The target is a cysteine-rich CPCC domain-containing protein from Gammaproteobacteria.

Target sequence: MKIEYCPLCGWGPLEKPYESMEELWFSYDICDCCGCEYGLDDNEPYYEKWVSEGCRWLYPEAKPTGWRLQDQLQHQIRPWPPNPLT

Starting antibody Fv, with heavy (H:) and light (L:) chains each numbered sequentially: VH: EVQLLESGGGLVQPGGSLRLSCAASGFTFSDYAMSWVRQAPGKGLEWVSSIGKKYGRTYYADSVKGRFTISRDNSKNTLYLQMNSLRAEDTAVYYCARYPGNDGNEDGNQIVWGQGTTVTVSS VL: QAVLTQPASLSASPGASASLTCTLRSGINVRKHGTYWYQQKPGSPPQYLLRYFSDSNKQQGSGVPSRFSGSKDASANAGILLISGLQSEDEADYYCMIYHNGQEVFGGGTKLTVL

Co-folded model of the target and the binder:
């Protein structure tokens, strides 16, 4: 199953989807939103840190006009607590 | 303690074959991607090949594609490099290396290299 | 054009600081890559020093002194290894590396001489 969104924060659709989770991790690509380096930071402690910091964009200039966190989180693959919408 | 120990290096004629092994200990081998990196005498570091952890996806430098095969045996905690059609330019020290993991464990996030095994390709 | 470019050599005095640069090729943005650094002394295998992506996302290698640190110069598209309080034992070759297109890509290395 293709990976079209950042598994940690749900940012996407990604310009080039990955064919698998292993391909995503092995890329060591970095998400423009949460800053997750996939082979390193796709884990629960990094998610908790990102949420505790307010779900901020790594590069604010990459944030689309009209972006909403709730829309992005619908694509999240990692259902780790805490839930930033509750 | 995380350790990687390479073996299987030696002297081989051009066109010959050699199989390198890397014995891993001190960590859950199947949880980590692995690579081979080489260094020719007096030269810098050159990535050779990498292999993924779960599905074993492989990548090769253009200089070795079609000649070298990376593999792993998770039941033996061992990484391999089969080298065929060897050339003089393959002469180098070959290092086994572990990629950092994504499990949130700080020890698992460390990059670890072995001590190297020497391959000499000459007539 | 090489993917990563490092100066071939650098000299600095004991007690001073050295700033080693690792410049990414045009089209590869340092803001999107963690930079990995290795030290190699003559006759020895390379040793992992540190990784730097940002001040909040970095890692010191095990046993590596805090006088070794990483940074970026985005305007120069470069990763930087800073070594402060230089000691004679810091004389070595230094390699940078990034992950790119599923590969480990190394720079050519910098020979640091401590005079």

All structures and binding outcomes here are computed predictions, not measurements.

## Round 1: L:G34S

Predicted affinity for the target after L:G34S is greatly improved. The starting design, with glycine at this CDR-L1 position, cannot be placed reliably on the target. With serine there is a defined complex, in which the new hydroxyl hydrogen-bonds to target Glu37. A donor for that carboxylate probably helps anchor the loop. This variant becomes the parent.

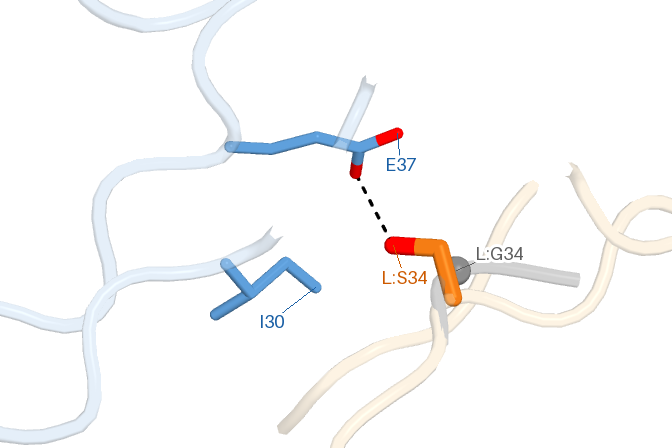
L:G34S near target Ile30 and Glu37, with the old residue in gray, the new side chain in orange and target residues in blue. In every panel, a dashed line is a polar contact in that particular model; the text goes by what most predictions agree on, which may be fewer bonds.

## Round 2: L:H33L

Variant L:H33L is modelled as a severely compromised binder relative to the parent. L:His33 in CDR-L1 only grazes target Ile30, yet with leucine the complex loses its reliable placement. So slight a contact does not explain the loss; the ring may instead support the loop's shape. Histidine stays.

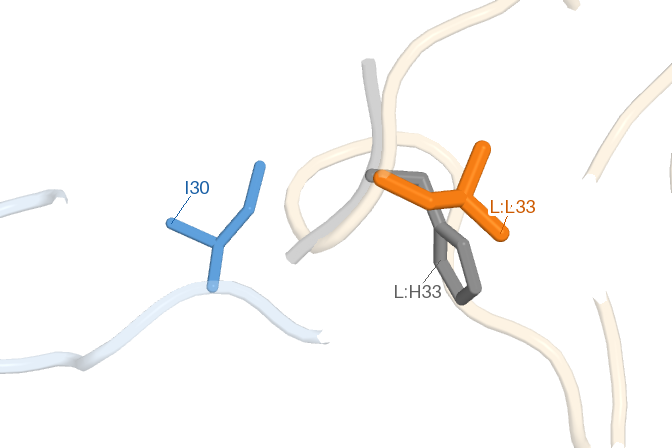
L:H33L beside target Ile30.

## Round 3: L:G102R

L:G102R is predicted to be favorable for binding. The parent's glycine in CDR-L3 makes no consistent contact, whereas arginine lies against target Tyr18, Glu23 and Ser27 and forms a salt bridge with Glu23. The gain plausibly comes from reaching surface that glycine cannot, through packing, charge pairing or both. The replacement is carried forward.

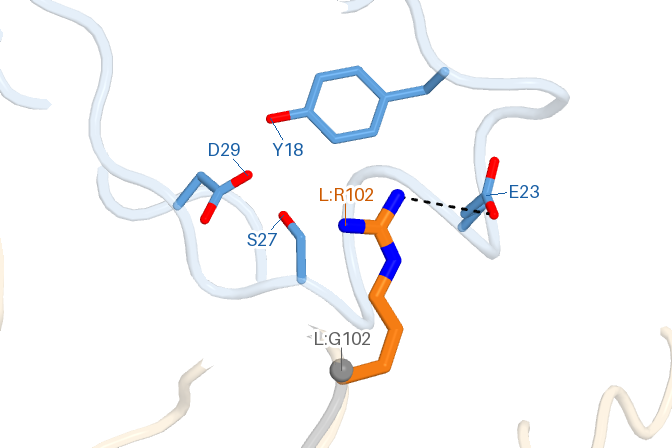
L:G102R with target Tyr18, Glu23, Ser27 and Asp29.

## Round 4: L:F53V

The prediction places L:F53V far above the parent. Phenylalanine in CDR-L2 contacts target Ile30 and Leu58, while valine keeps only Ile30. Elsewhere, L:Tyr36 now rests on target Glu37, L:Arg51 forms a salt bridge with target Asp41, and L:Asn57 hydrogen-bonds to the backbone of target Gly35.

Backbone hydrogen bonds from H:Lys53 to target Glu22 and from L:Arg31 to target Tyr59 disappear, as does L:Arg102 packing against target Tyr18. The smaller side chain seems to let neighbouring residues settle against the target's acidic loop. Valine joins the parent.

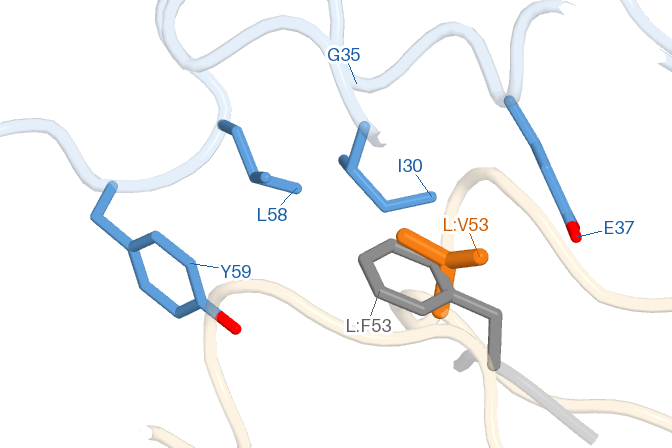
L:F53V among target Ile30, Gly35, Glu37, Leu58 and Tyr59.

## Round 5: L:S56D

The computed effect of L:S56D is roughly affinity-neutral. Both residues make a backbone hydrogen bond from CDR-L2 to target Lys49. Serine also hydrogen-bonds to target Glu53; aspartate instead brings a like charge near it while gaining a salt bridge with target Arg56. Attraction and repulsion may cancel. The parent keeps serine.

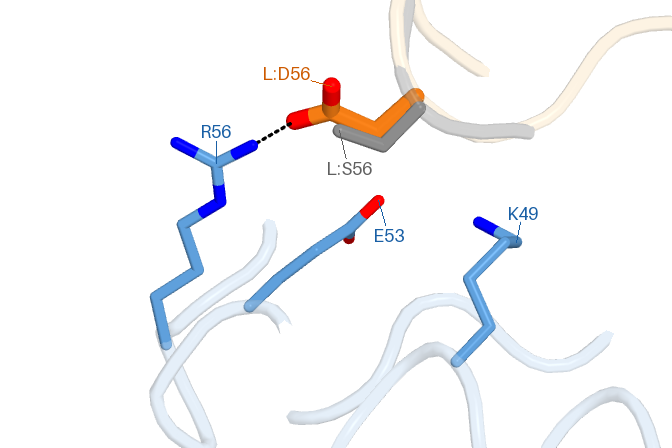
L:S56D with target Lys49, Glu53 and Arg56.

## Round 6: L:S34T

Expected affinity after L:S34T is essentially unchanged. Threonine preserves the hydrogen bond to target Glu37 and adds packing against it, while L:Tyr36 loses its own packing there. The shared hydroxyl appears to be what matters, and serine is retained.

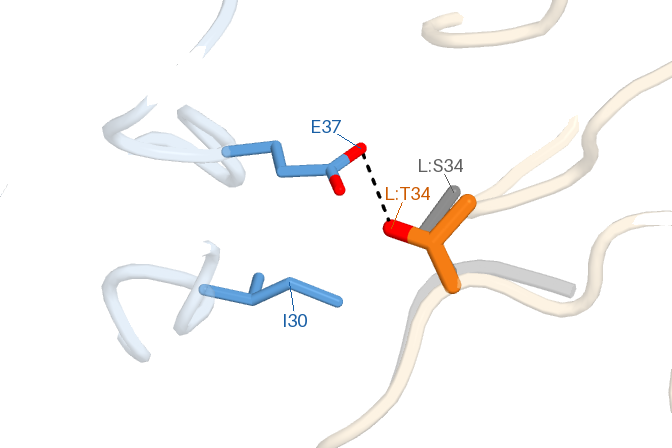
L:S34T near target Ile30 and Glu37.

## Round 7: L:R102Y

Variant L:R102Y is predicted to bind about as well as the parent. Tyrosine gives up the salt bridge with target Glu23 but keeps the hydrogen bond to its backbone. Packing spreads from target Ser27 to include Glu23 and Phe26. Positive charge thus seems dispensable if a large polar side chain covers this patch. Arginine stays.

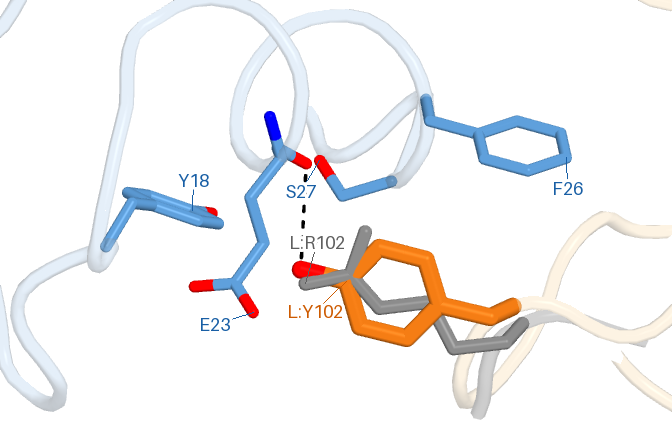
L:R102Y with target Tyr18, Glu23, Phe26 and Ser27.

## Round 8: L:Y99T

L:Y99T is computed to be unfavorable for binding. Either residue at this CDR-L3 position touches target Tyr28, but the surroundings shift. Hydrogen bonds from H:Asn102 to target Asn43 and from L:Arg102 to target Glu23 are lost. New packing of H:Lys54, H:Asn102 and L:Ser34 against target Leu85, Gly39 and Glu37, respectively, does not compensate. An aromatic ring may support Tyr28 better than threonine can, and the parent stands.

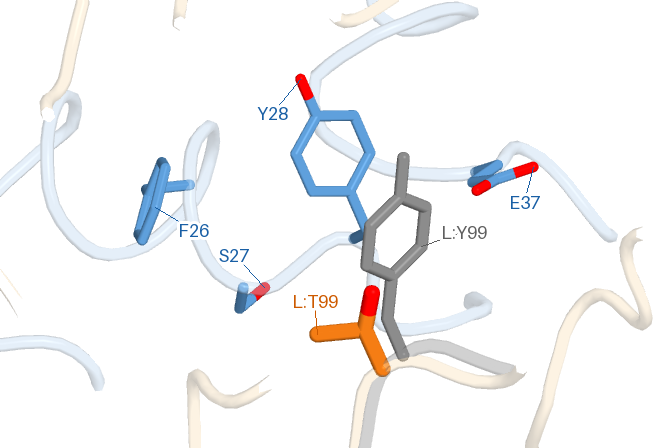
L:Y99T among target Phe26, Ser27, Tyr28 and Glu37.

## Round 9: L:R31K

Modelling puts L:R31K about level with the parent. Lysine in CDR-L1 reproduces both arginine contacts, lying against target Tyr59 and forming a salt bridge with target Glu61. Either long, positive side chain apparently serves. Arginine is kept.

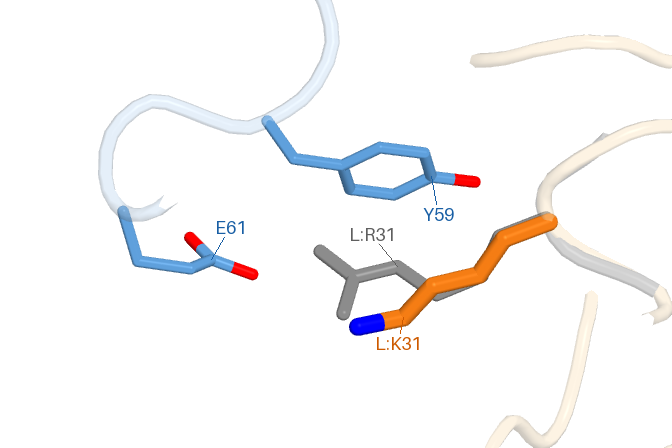
L:R31K with target Tyr59 and Glu61.

## Round 10: H:D103N

H:D103N is predicted to be close to affinity-neutral. Aspartate in CDR-H3 merely brushes target Asn43, and asparagine has no persistent contact. The position is probably too peripheral for removal of its charge to matter, even against an acidic site. The parent is unchanged.

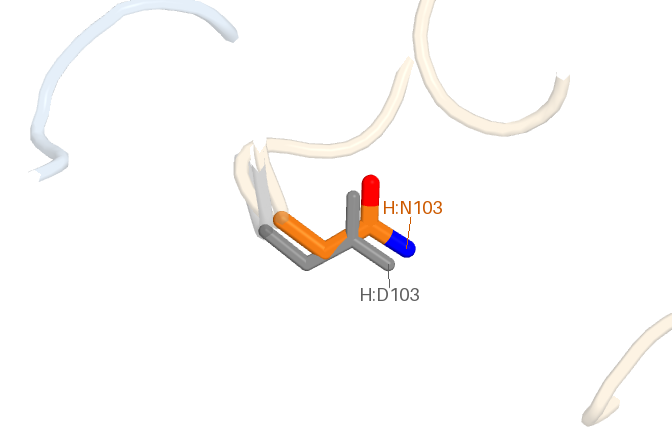
Close-up of H:D103N, with no target residue near enough to be drawn.

## Round 11: L:V53T

Modelled affinity after L:V53T is reduced. Threonine meets target Ile30 as valine does, but L:Arg51 loses its salt bridges with target Glu37 and Asp41, and L:Arg102 loses its hydrogen bond to the target Glu23 backbone. L:Arg31 regains its backbone bond to target Tyr59. Since the two side chains are similar in size, a hydroxyl beside nonpolar Ile30 is the likely problem. Valine remains.

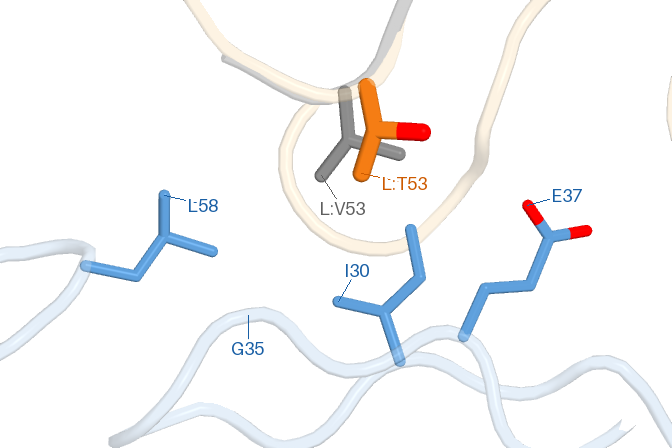
L:V53T among target Ile30, Gly35, Glu37 and Leu58.

## Round 12: H:G52L

In the prediction, variant H:G52L behaves much like the parent. Glycine in CDR-H2 hardly reaches target Phe26, whereas leucine packs against both it and target Glu22. L:Arg102 also gains contact with Phe26, but H:Lys53 comes away from target Trp25. The added bulk seems to redistribute packing without net benefit, so glycine stays.

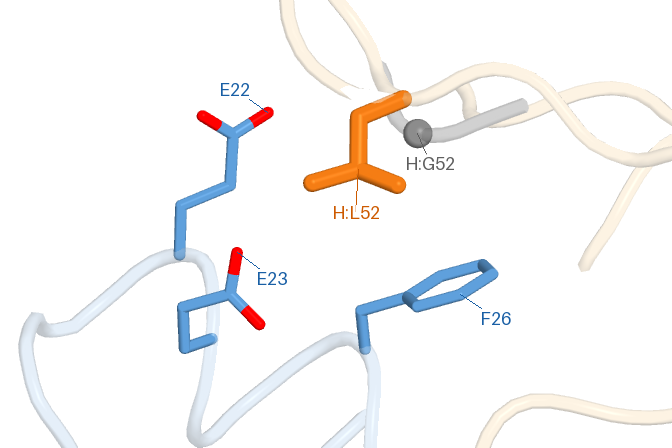
H:G52L with target Glu22, Glu23 and Phe26.

## Round 13: H:S50F

Against this target, H:S50F is predicted to be unfavorable. Serine and phenylalanine both contact target Phe26 from CDR-H2. With the ring present, however, H:Tyr99 loses Phe26, and L:Arg102 loses its hydrogen bond to target Glu23 and its packing against target Ser27. L:Arg31 gains a backbone bond to target Tyr59. Phenylalanine probably crowds the space around Phe26 and is not adopted.

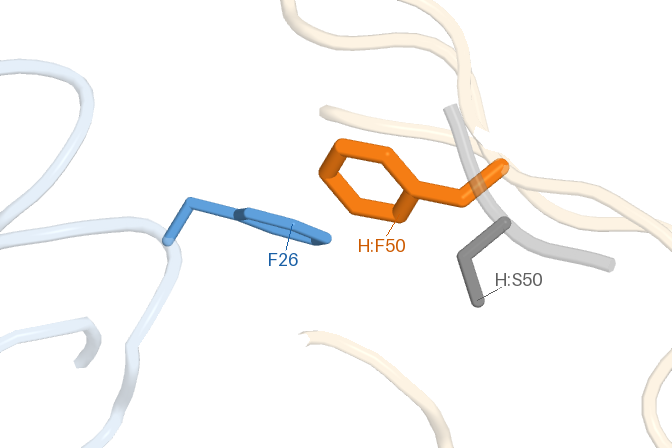
H:S50F beside target Phe26.

## Round 14: L:H33Y

Computed binding for L:H33Y is about level with the parent. Tyrosine, like histidine, only skims target Ile30. Set beside the leucine result on an earlier parent, this suggests that a flat, polar ring has a structural role here, although the target contacts cannot show it. Histidine is retained.

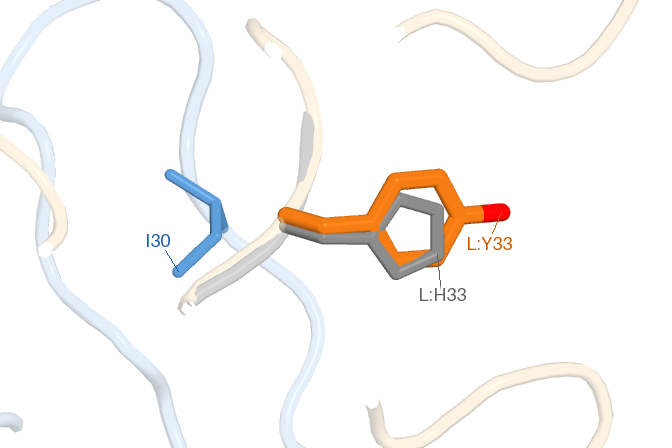
L:H33Y beside target Ile30.

## Round 15: L:S56Y

The expected effect of L:S56Y is roughly affinity-neutral. The backbone hydrogen bond to target Lys49 persists, while serine's bond to target Glu53 is exchanged for hydrogen bonding and packing with target Arg56. As with aspartate, one side-chain partner seems to substitute for another. Serine stays.

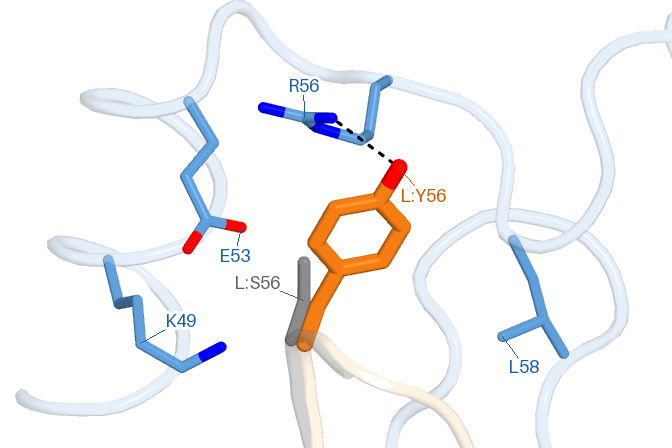
L:S56Y with target Lys49, Glu53, Arg56 and Leu58.

## Final design

The best design is L:G34S/L:F53V/L:G102R. It has a confidently modelled interface and is predicted to bind far better than the start.

Final sequence: VH: EVQLLESGGGLVQPGGSLRLSCAASGFTFSDYAMSWVRQAPGKGLEWVSSIGKKYGRTYYADSVKGRFTISRDNSKNTLYLQMNSLRAEDTAVYYCARYPGNDGNEDGNQIVWGQGTTVTVSS VL: QAVLTQPASLSASPGASASLTCTLRSGINVRKHSTYWYQQKPGSPPQYLLRYVSDSNKQQGSGVPSRFSGSKDASANAGILLISGLQSEDEADYYCMIYHNRQEVFGGGTKLTVL

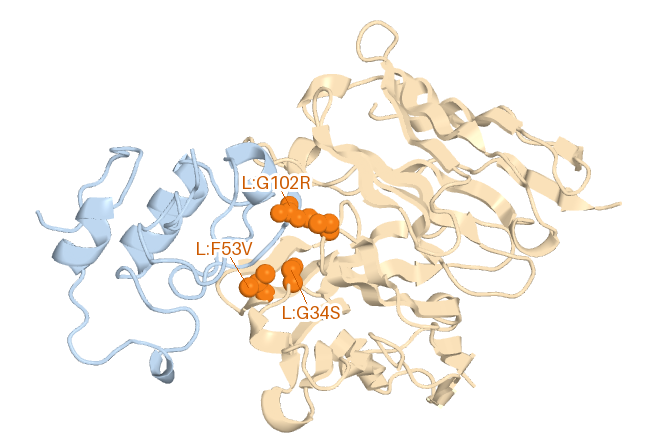
The whole final complex, with the target in pale blue, the binder in pale orange and side chains that differ from the start as orange spheres.

## What the target wants

The predictions favor hydrogen-bond donors and positive charge facing the target's acidic loop. A small hydroxyl side chain at L:34, serine or threonine, engages target Glu37 alongside L:Tyr36. Framework residue L:Arg51 pairs with target Glu37 and Asp41, and L:Asn57 bonds to target Gly35 and Asp41. Beside target Ile30, L:53 does best with small, nonpolar valine. L:Lys32 pairs with target Asp32, and either arginine or lysine at L:31 pairs with target Glu61.

The target's aromatic patch takes close packing. Its Phe26 sits against H:Ala33, H:Ser50, H:Tyr59 and H:Tyr99, and its Tyr28 against H:Tyr99, H:Pro100 and L:Tyr99. Of these positions only H:50 and L:99 are varied here, and they favor a small residue and an aromatic one, respectively. At L:102, arginine or tyrosine supplies the reach to target Glu23 and Ser27.

The replacements tried at L:56, H:52 and H:103 make little predicted difference. The predictions argue against glycine at L:34 or L:102, phenylalanine or threonine at L:53, leucine in place of a ring at L:33, threonine at L:99 and a bulky ring at H:50.